# Fv mutations at an interface with a CARDB domain-containing protein

Target, a CARDB domain-containing protein: MSKVLFIDTKTELTLAPGATVHGWWNNASPFNAVWDAQAVPFATGSTATGFNQDTSLEVTRVWRHYTVTEVKPFPQSQTVDTKDETEIHYEVKNIGNSVAKFHVVLSAIYE

Starting antibody Fv: VH: QVELVQSGAEVKKPGESLKISCKGSGYTFTDYQIGWVRQAPGKGLEWMGIIQPDDSNTRYSPSFQGQVTISADKSISTAYLQWSSLKASDTAMYYCARGPQNHSLSHFHYWGQGTLVTVSS VL: DIALTQPASVSGSPGQSITISCTGTSSDVREDYPFSWYQQHPGKAPKLMIYEDSFRPSGVSNRFSGSKSGNTASLTISGLQAEDEADYYCSSEGINPPRLVFGGGTKLTVL

Computed backbone of the complex, before any changes:
Amino acid sequence: MSKVLFIDTKTELTLAPGATVHGWWNNASPFNAVWDAQAVPFATGSTATGFNQDTSLEVTRVWRHYTVTEVKPFPQSQTVDTKDETEIHYEVKNIGNSVAKFHVVLSAIYE
Amino acid sequence: QVELVQSGAEVKKPGESLKISCKGSGYTFTDYQIGWVRQAPGKGLEWMGIIQPDDSNTRYSPSFQGQVTISADKSISTAYLQWSSLKASDTAMYYCARGPQNHSLSHFHYWGQGTLVTVSS
Amino acid sequence: DIALTQPASVSGSPGQSITISCTGTSSDVREDYPFSWYQQHPGKAPKLMIYEDSFRPSGVSNRFSGSKSGNTASLTISGLQAEDEADYYCSSEGINPPRLVFGGGTKLTVL
Repeated sequence: MSKVLFIDTKTELTLAPGATVHGWWNNASPFNAVWDAQAVPFATGSTATGFNQDTSLEVTRVWRHYTVTEVKPFPQSQTVDTKDETEIHYEVKNIGNSVAKFHVVLSAIYE
Repeated sequence: QVELVQSGAEVKKPGESLKISCKGSGYTFTDYQIGWVRQAPGKGLEWMGIIQPDDSNTRYSPSFQGQVTISADKSISTAYLQWSSLKASDTAMYYCARGPQNHSLSHFHYWGQGTLVTVSS
Repeated sequence: DIALTQPASVSGSPGQSITISCTGTSSDVREDYPFSWYQQHPGKAPKLMIYEDSFRPSGVSNRFSGSKSGNTASLTISGLQAEDEADYYCSSEGINPPRLVFGGGTKLTVL
């Protein structure tokens, strides 16, 4: 039975029309999940200048970056452990005509 | 008003350790990255890395990975750049700058005044 | 390896317009990522002049404009003045690994 996880990065991002921002989330778990990202405008009623309520934001790429590192549990060990470090990366483009303020929410589908 | 104030100039010998600081004020320190930029005498700007003060996550330029340590103490709104063993080639001006909001890469709008580090015998 | 290439120097007379180029020369520098421009006077910290290819921060003269075509960003200074004499750096993002990159810098001389 599949499970779903949501991670709200909560970082306010600002993006001019036509611009792209690259962002990421560190230590993404679970390792074997399918990850996706959505750009979410900040809530209505904001006092932010240039905020716009339609979703003129496009998530153009989502990808996983990870490194597997071998470590010895102690100096003379004949065996090694592994350390996995996973990041989820994303690109968001403002395809509208106004400055956008938003945050990114990640989702993971996993077993 | 946003302000980044760096520690004073340092004169050091090769092999000594050093930790320089960058204190941010006029904004919520944990909402924005602090980046470090090196400028050797007569040379251009080099991005060294960034720290995200909210979770202490760091990202280093490959040229500086393992060469320096970037850290922060969010309780006093201060970021640090640290060497365990200085080399003469570390002689440079070091700037901190407020980078983008956390978890992104972008431009530096606010810069510290710089810390000159001189490493010579 | 220099991922962003700028001319080492440019010159112009007061009142003229000049353009400084910045070209991504590595597969690491993506054309759709934003470029920024910094001005640095001797002994001073860099100052952001242009971000997201063409936007000026508050307090930057409208004589400074930015543009981009393909993998080449351009900073144009119109109505050249003596105080524009400085070093100029472009910046963008490298993708592998994700990092910020500065161009080598361009010394502008006002004759």

The site lies mainly on the target's β-strands, around H22 and W24. The VH loops cover W24 and reach T11, N26 and E87, while the VL loops meet A16, T20, H22 and E91.

Binder residues are marked VH or VL and numbered sequentially along each chain; unmarked residues belong to the target. All structures and binding effects are computed, and none is measured.

## VH Q52W and VH H103Q

Against the starting design, VH Q52W with VH H103Q is predicted to impair binding. VH Q52 in CDR-H2 only grazes W24 and N26, whereas VH H103 in CDR-H3 hydrogen-bonds to the W24 backbone and rests against W25. The mutant cannot be placed reliably, so the cause is unresolved.

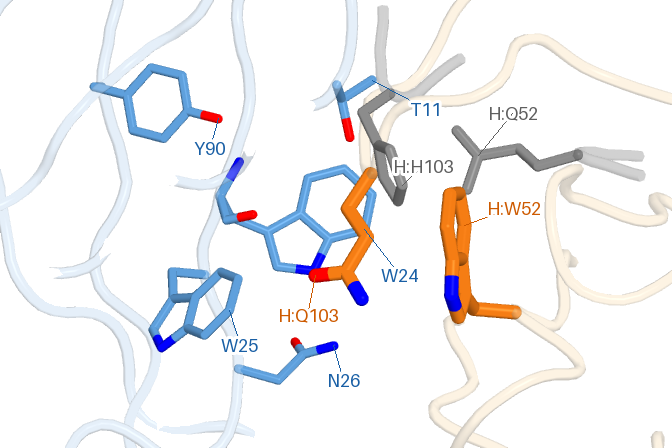
VH H103Q and VH Q52W near W24, W25 and N26, with old side chains gray, new ones orange and target residues blue. Throughout, dashed lines are the polar contacts of just the one model drawn; the description keeps to bonds found in a majority of the models.

## VH H103E and VL P98N

Combining VH H103E and VL P98N is predicted to impair binding greatly. Polar side chains replace the histidine beside W25 and the CDR-L3 proline against H22 and H89. Lost ring packing is a plausible cost, but no dependable structure confirms it.

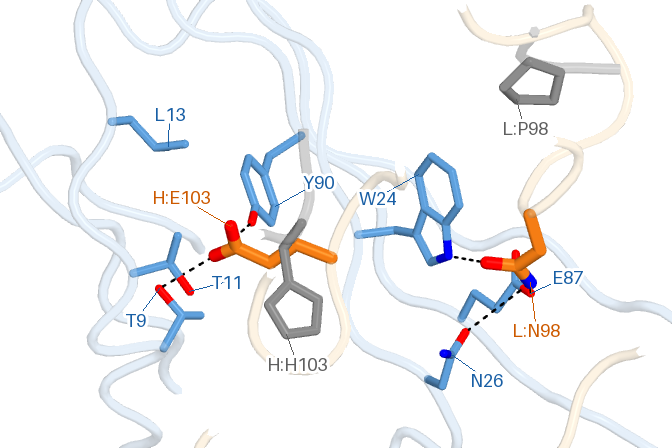
VH H103E and VL P98N with T11, W24, E87 and Y90.

## VH I50W and VH R59Y

A large impairment is predicted for VH I50W with VH R59Y. Both original CDR-H2 residues lie against W24, and VH R59 forms a salt bridge with E87. Tyrosine cannot supply that charge, and two aromatic rings may crowd W24, although the mutant's placement is uncertain.

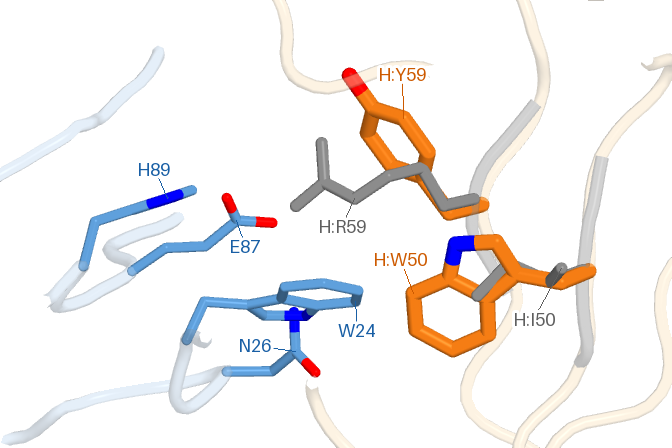
VH R59Y and VH I50W, overlaid on the earlier pose, with W24 and E87.

## VH I50L, VL Y33R, VL P34A and VL E93Q

These four mutations are predicted to impair binding severely. Originally, VH I50 contacts W24 and VL P34 brushes T20, while VL Y33 and VL E93 hydrogen-bond to E91 and H22, respectively. With no trustworthy model of the mutant, the loss cannot be apportioned.

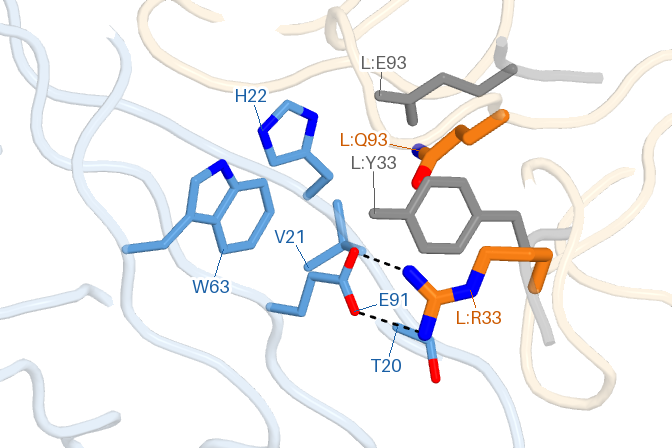
VL Y33R and VL E93Q beside T20, H22 and E91.

## VH Q52I and VL N96P

VH Q52I with VL N96P is predicted to improve binding, and this mutant becomes the running best. Isoleucine settles against W24, which glutamine only skimmed, plausibly because a nonpolar side chain suits the indole ring. VL position 96 has no stable target contact either way, though proline may stiffen CDR-L3. Elsewhere, VL D32 gains hydrogen bonds to T20 and VH L105 leaves W24.

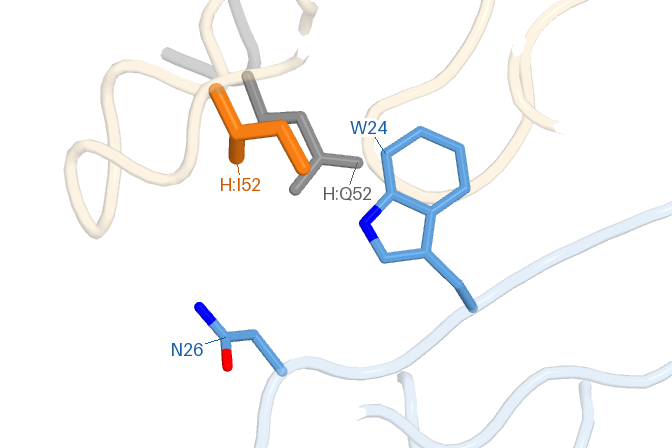
VH Q52I beside W24 and N26.

## VH H103Q and VL P98N

Relative to the new running best, VH H103Q with VL P98N is predicted to impair binding sharply. Beforehand, VH H103 sits loosely near T11, G23 and Y90, and VL P98 leans on H22 and W24. The mutant's binding mode is unclear, and the pairing leaves open which substitution matters.

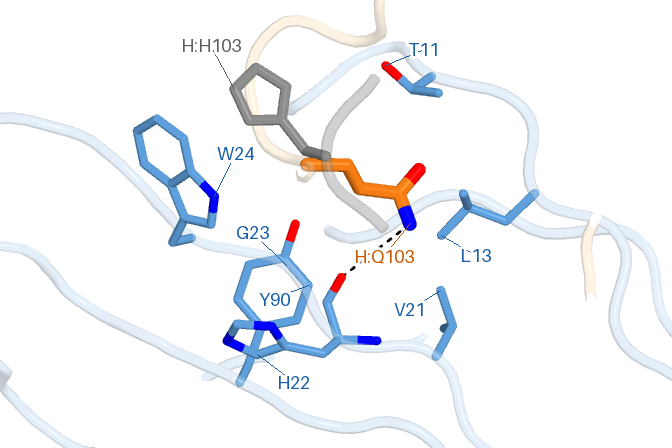
VH H103Q among T11, G23, W24 and Y90.

## VH Q101S, VH L105I, VL R30T and VL Y33P

This set is predicted to impair binding greatly. VH S101 contacts T11 and VH I105 contacts W24, but CDR-L1 loses the VL R30 salt bridge and the VL Y33 hydrogen bond to E91. New backbone hydrogen bonds from that loop to R61 and E91 apparently fail to compensate.

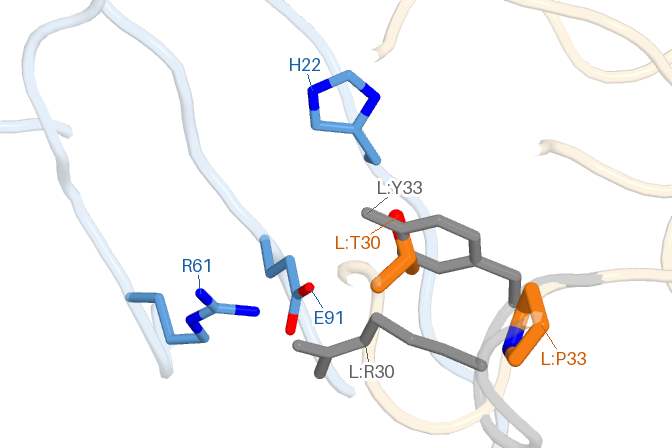
VL R30T and VL Y33P near H22, R61 and E91, with the old binder overlaid on the new pose.

## VH R59T and VL R30T

Predicted binding is impaired by VH R59T with VL R30T. The arginines form salt bridges with E87 and E91, respectively, and the short, neutral threonines keep neither. This suggests that the target's glutamates favor positive partners, although VH I52 also loses its contact with W24.

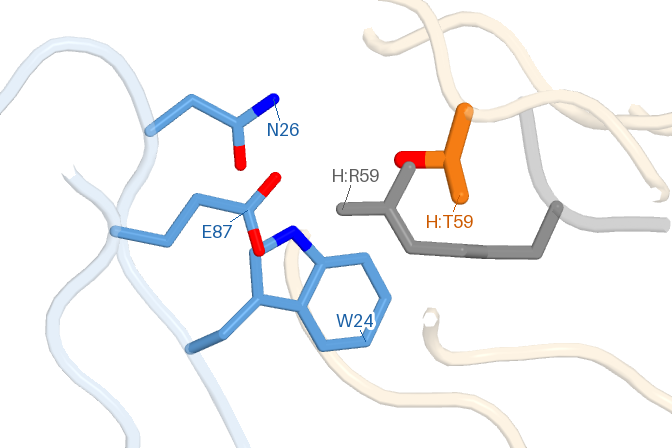
VH R59T with W24, N26 and E87.

## VH Q101S and VL P98I

VH Q101S with VL P98I leaves predicted binding about the same, and neither is kept. Serine sits more closely against T11 than glutamine does, while isoleucine retains the proline's W24 contact and trades H22 for H89. A different nonpolar residue thus seems tolerable at VL position 98.

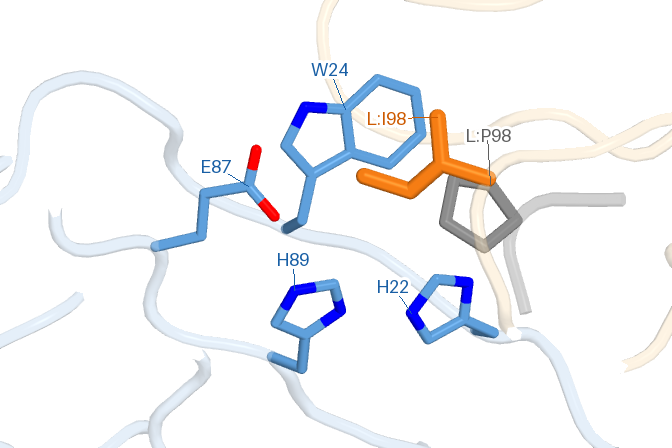
VL P98I beside H22, W24 and H89.

## VH N57D and VH S104I

Little change is predicted for VH N57D with VH S104I, so the running best stands. In CDR-H2, aspartate keeps the hydrogen bond to W24 and adds one to N26. In CDR-H3, isoleucine meets the nonpolar L13 and V21 instead of H22. Losses elsewhere, including a VL D32 hydrogen bond to T20, may offset these gains.

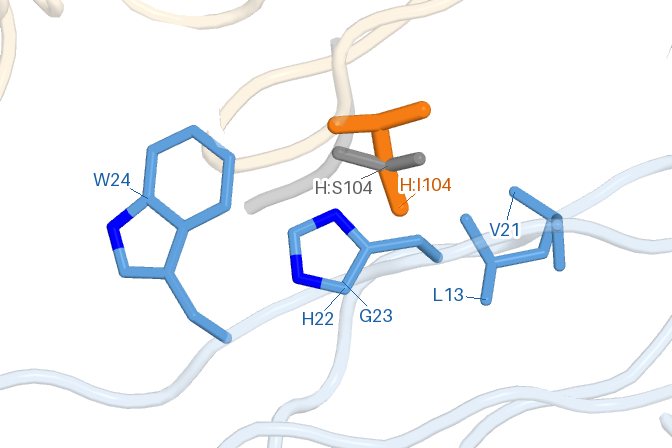
VH S104I near L13, V21 and H22.

## VH S104Q and VL D32L

The VH S104Q and VL D32L mutant is predicted to bind much like the running best and is not carried forward. Glutamine exchanges the serine's H22 contact for T11 and L13, while leucine gives up the aspartate's hold on T20. New contacts, such as a VH H103 hydrogen bond to N26, may balance that loss.

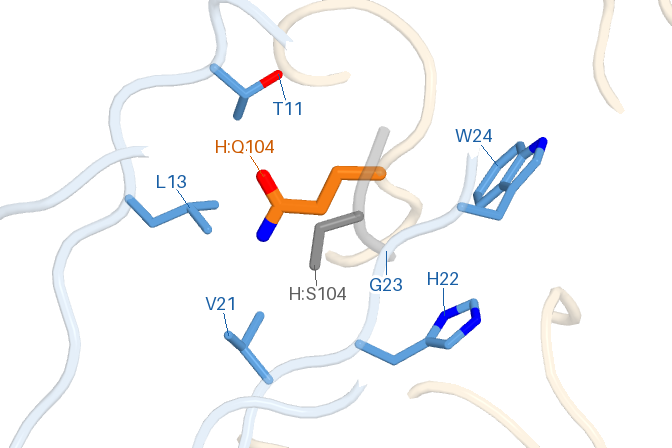
VH S104Q with T11, L13 and H22.

## VH I52Y and VL P34T

Together, VH I52Y and VL P34T are predicted to impair binding severely. Tyrosine still lies against W24, and threonine, like the proline, only skirts the target. The VH N57 hydrogen bond moves from W24 to E85, hinting at a displaced CDR-H2, but the contacts do not explain so large a loss.

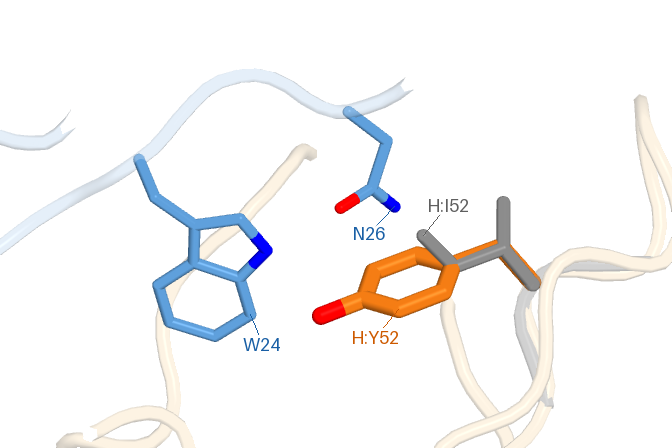
VH I52Y beside W24 and N26, with the old binder overlaid on the new pose.

## VH I50R, VL R30A, VL D32S and VL F55Y

A large impairment of binding is predicted for this combination. It puts a charge where VH I50 meets W24 and removes the arginine paired with E91. It also alters VL D32, at T20, and VL F55, against the nonpolar A16 and V99. The mutant's geometry is too uncertain to show which change matters.

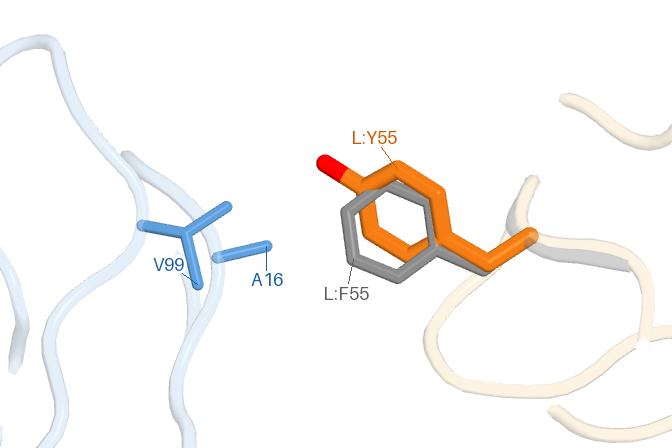
VL F55Y, overlaid on the earlier pose, with A16 and V99.

## VH S104T, VH H109D, VL D53F and VL F55L

These mutations are predicted to improve binding, and all four enter the running best. VH T104 contacts V21 rather than H22. In CDR-L2, VL F53 gains a contact with A19, while VL L55 keeps V99 but not A16. VH position 109 has no lasting contact before or after. Added nonpolar packing may contribute, as may a new salt bridge from VL D32 to K93.

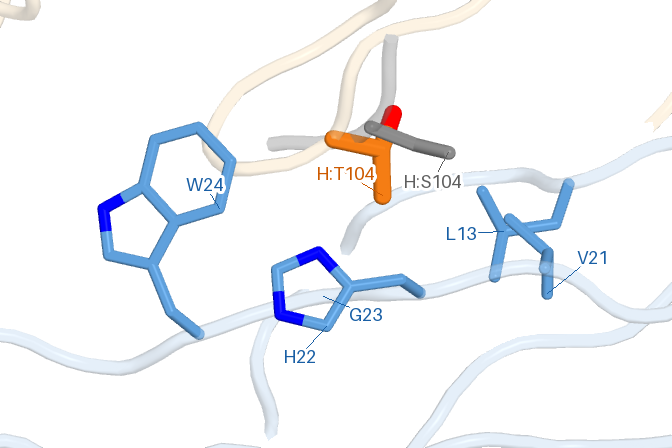
VH S104T near L13, V21 and H22.

## VH R59K, VH Q101S, VH T104P and VL D32Y

This group is predicted to impair binding greatly. Lysine preserves the W24 contact and E87 salt bridge, but serine loosens from T11 and proline leaves V21. Tyrosine keeps the backbone bond to T20 while losing the aspartate's side-chain hydrogen bond and K93 salt bridge. VH H103 also loses its backbone pairing with W24, possibly because the adjacent proline distorts CDR-H3.

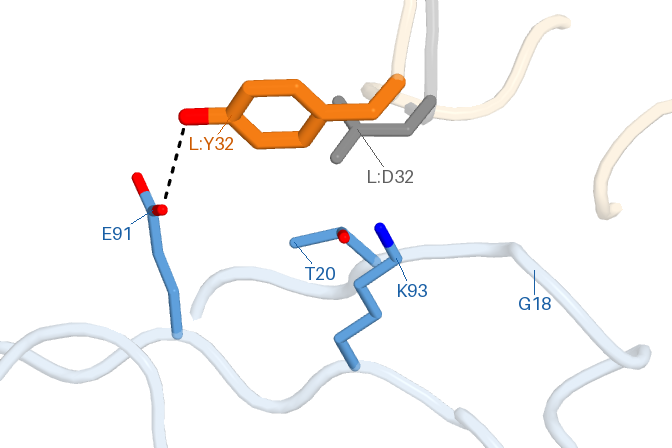
VL D32Y with T20, E91 and K93.

## VH T104I and VL D32T

VH T104I with VL D32T is predicted to impair binding. Isoleucine keeps V21 and adds L13, but VL T32 lets go of T20 and K93. Losing K93 may be what matters, since the neutral mutant containing VL D32L had no such salt bridge to lose, though neither mutation is isolated.

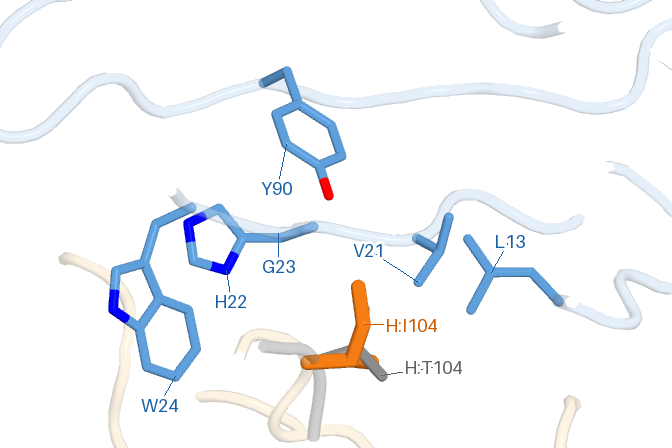
VH T104I beside L13, V21 and Y90.

## VH T104F and VL P98H

Binding is predicted to improve with VH T104F and VL P98H, and both are kept. Phenylalanine leaves V21 to lie against H22 and W24, and its backbone pairs with that of H22. VL H98 drops the proline's W24 contact but hydrogen-bonds to H22. CDR-H3 appears to shift register: VH N102 takes over the W24 backbone pairing, and VH H103 reaches L13. Ring packing, the new hydrogen bond and this rearrangement may all contribute.

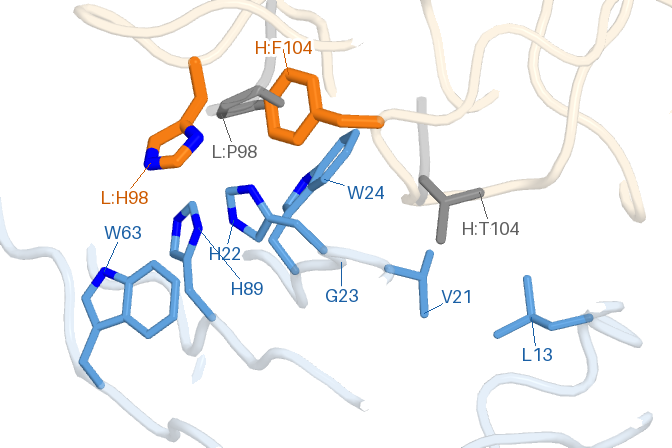
VH T104F and VL P98H around V21, H22 and W24.

## The resulting design

The overall best design is: VH: QVELVQSGAEVKKPGESLKISCKGSGYTFTDYQIGWVRQAPGKGLEWMGIIIPDDSNTRYSPSFQGQVTISADKSISTAYLQWSSLKASDTAMYYCARGPQNHFLSHFDYWGQGTLVTVSS VL: DIALTQPASVSGSPGQSITISCTGTSSDVREDYPFSWYQQHPGKAPKLMIYEFSLRPSGVSNRFSGSKSGNTASLTISGLQAEDEADYYCSSEGIPPHRLVFGGGTKLTVL

It carries Q52I, S104F and H109D in VH, and D53F, F55L, N96P and P98H in VL. Its interface is modelled with confidence, and its predicted binding is greatly improved over the start.

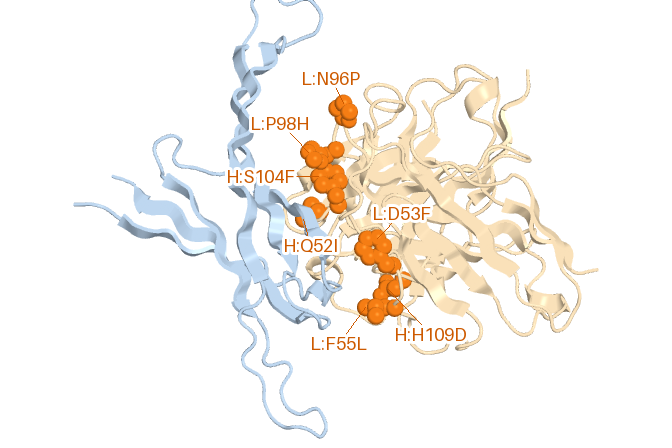
The whole final complex, with the target pale blue, the binder pale orange and side chains that differ from the start as orange spheres.

## What this target wants from a binder

Every mutant combines mutations, so preferences at single positions are inferences. The predictions favor close packing around W24 and H22. Isoleucines at VH positions 50 and 52 cover W24, with the polar VH N57 alongside, and the aromatic VH F104 spans both rings. VL E93 and VL H98 hydrogen-bond to H22. CDR-H3 pairs its backbone with this strand, while VH H103 nestles among L13, V21 and Y90.

Around this core, the predictions favor positive side chains at VH position 59 for E87 and VL position 30 for E91. They also favor hydrogen bonds from VL Y33 to E91 and, less clearly, from VL D32 to T20, plus a nonpolar residue at VL position 55 against V99.

They disfavor combinations that put large aromatics at VH positions 50 or 52, remove those positive charges, replace VH H103 or VL Y33, or introduce proline at VH position 104 or asparagine at VL position 98.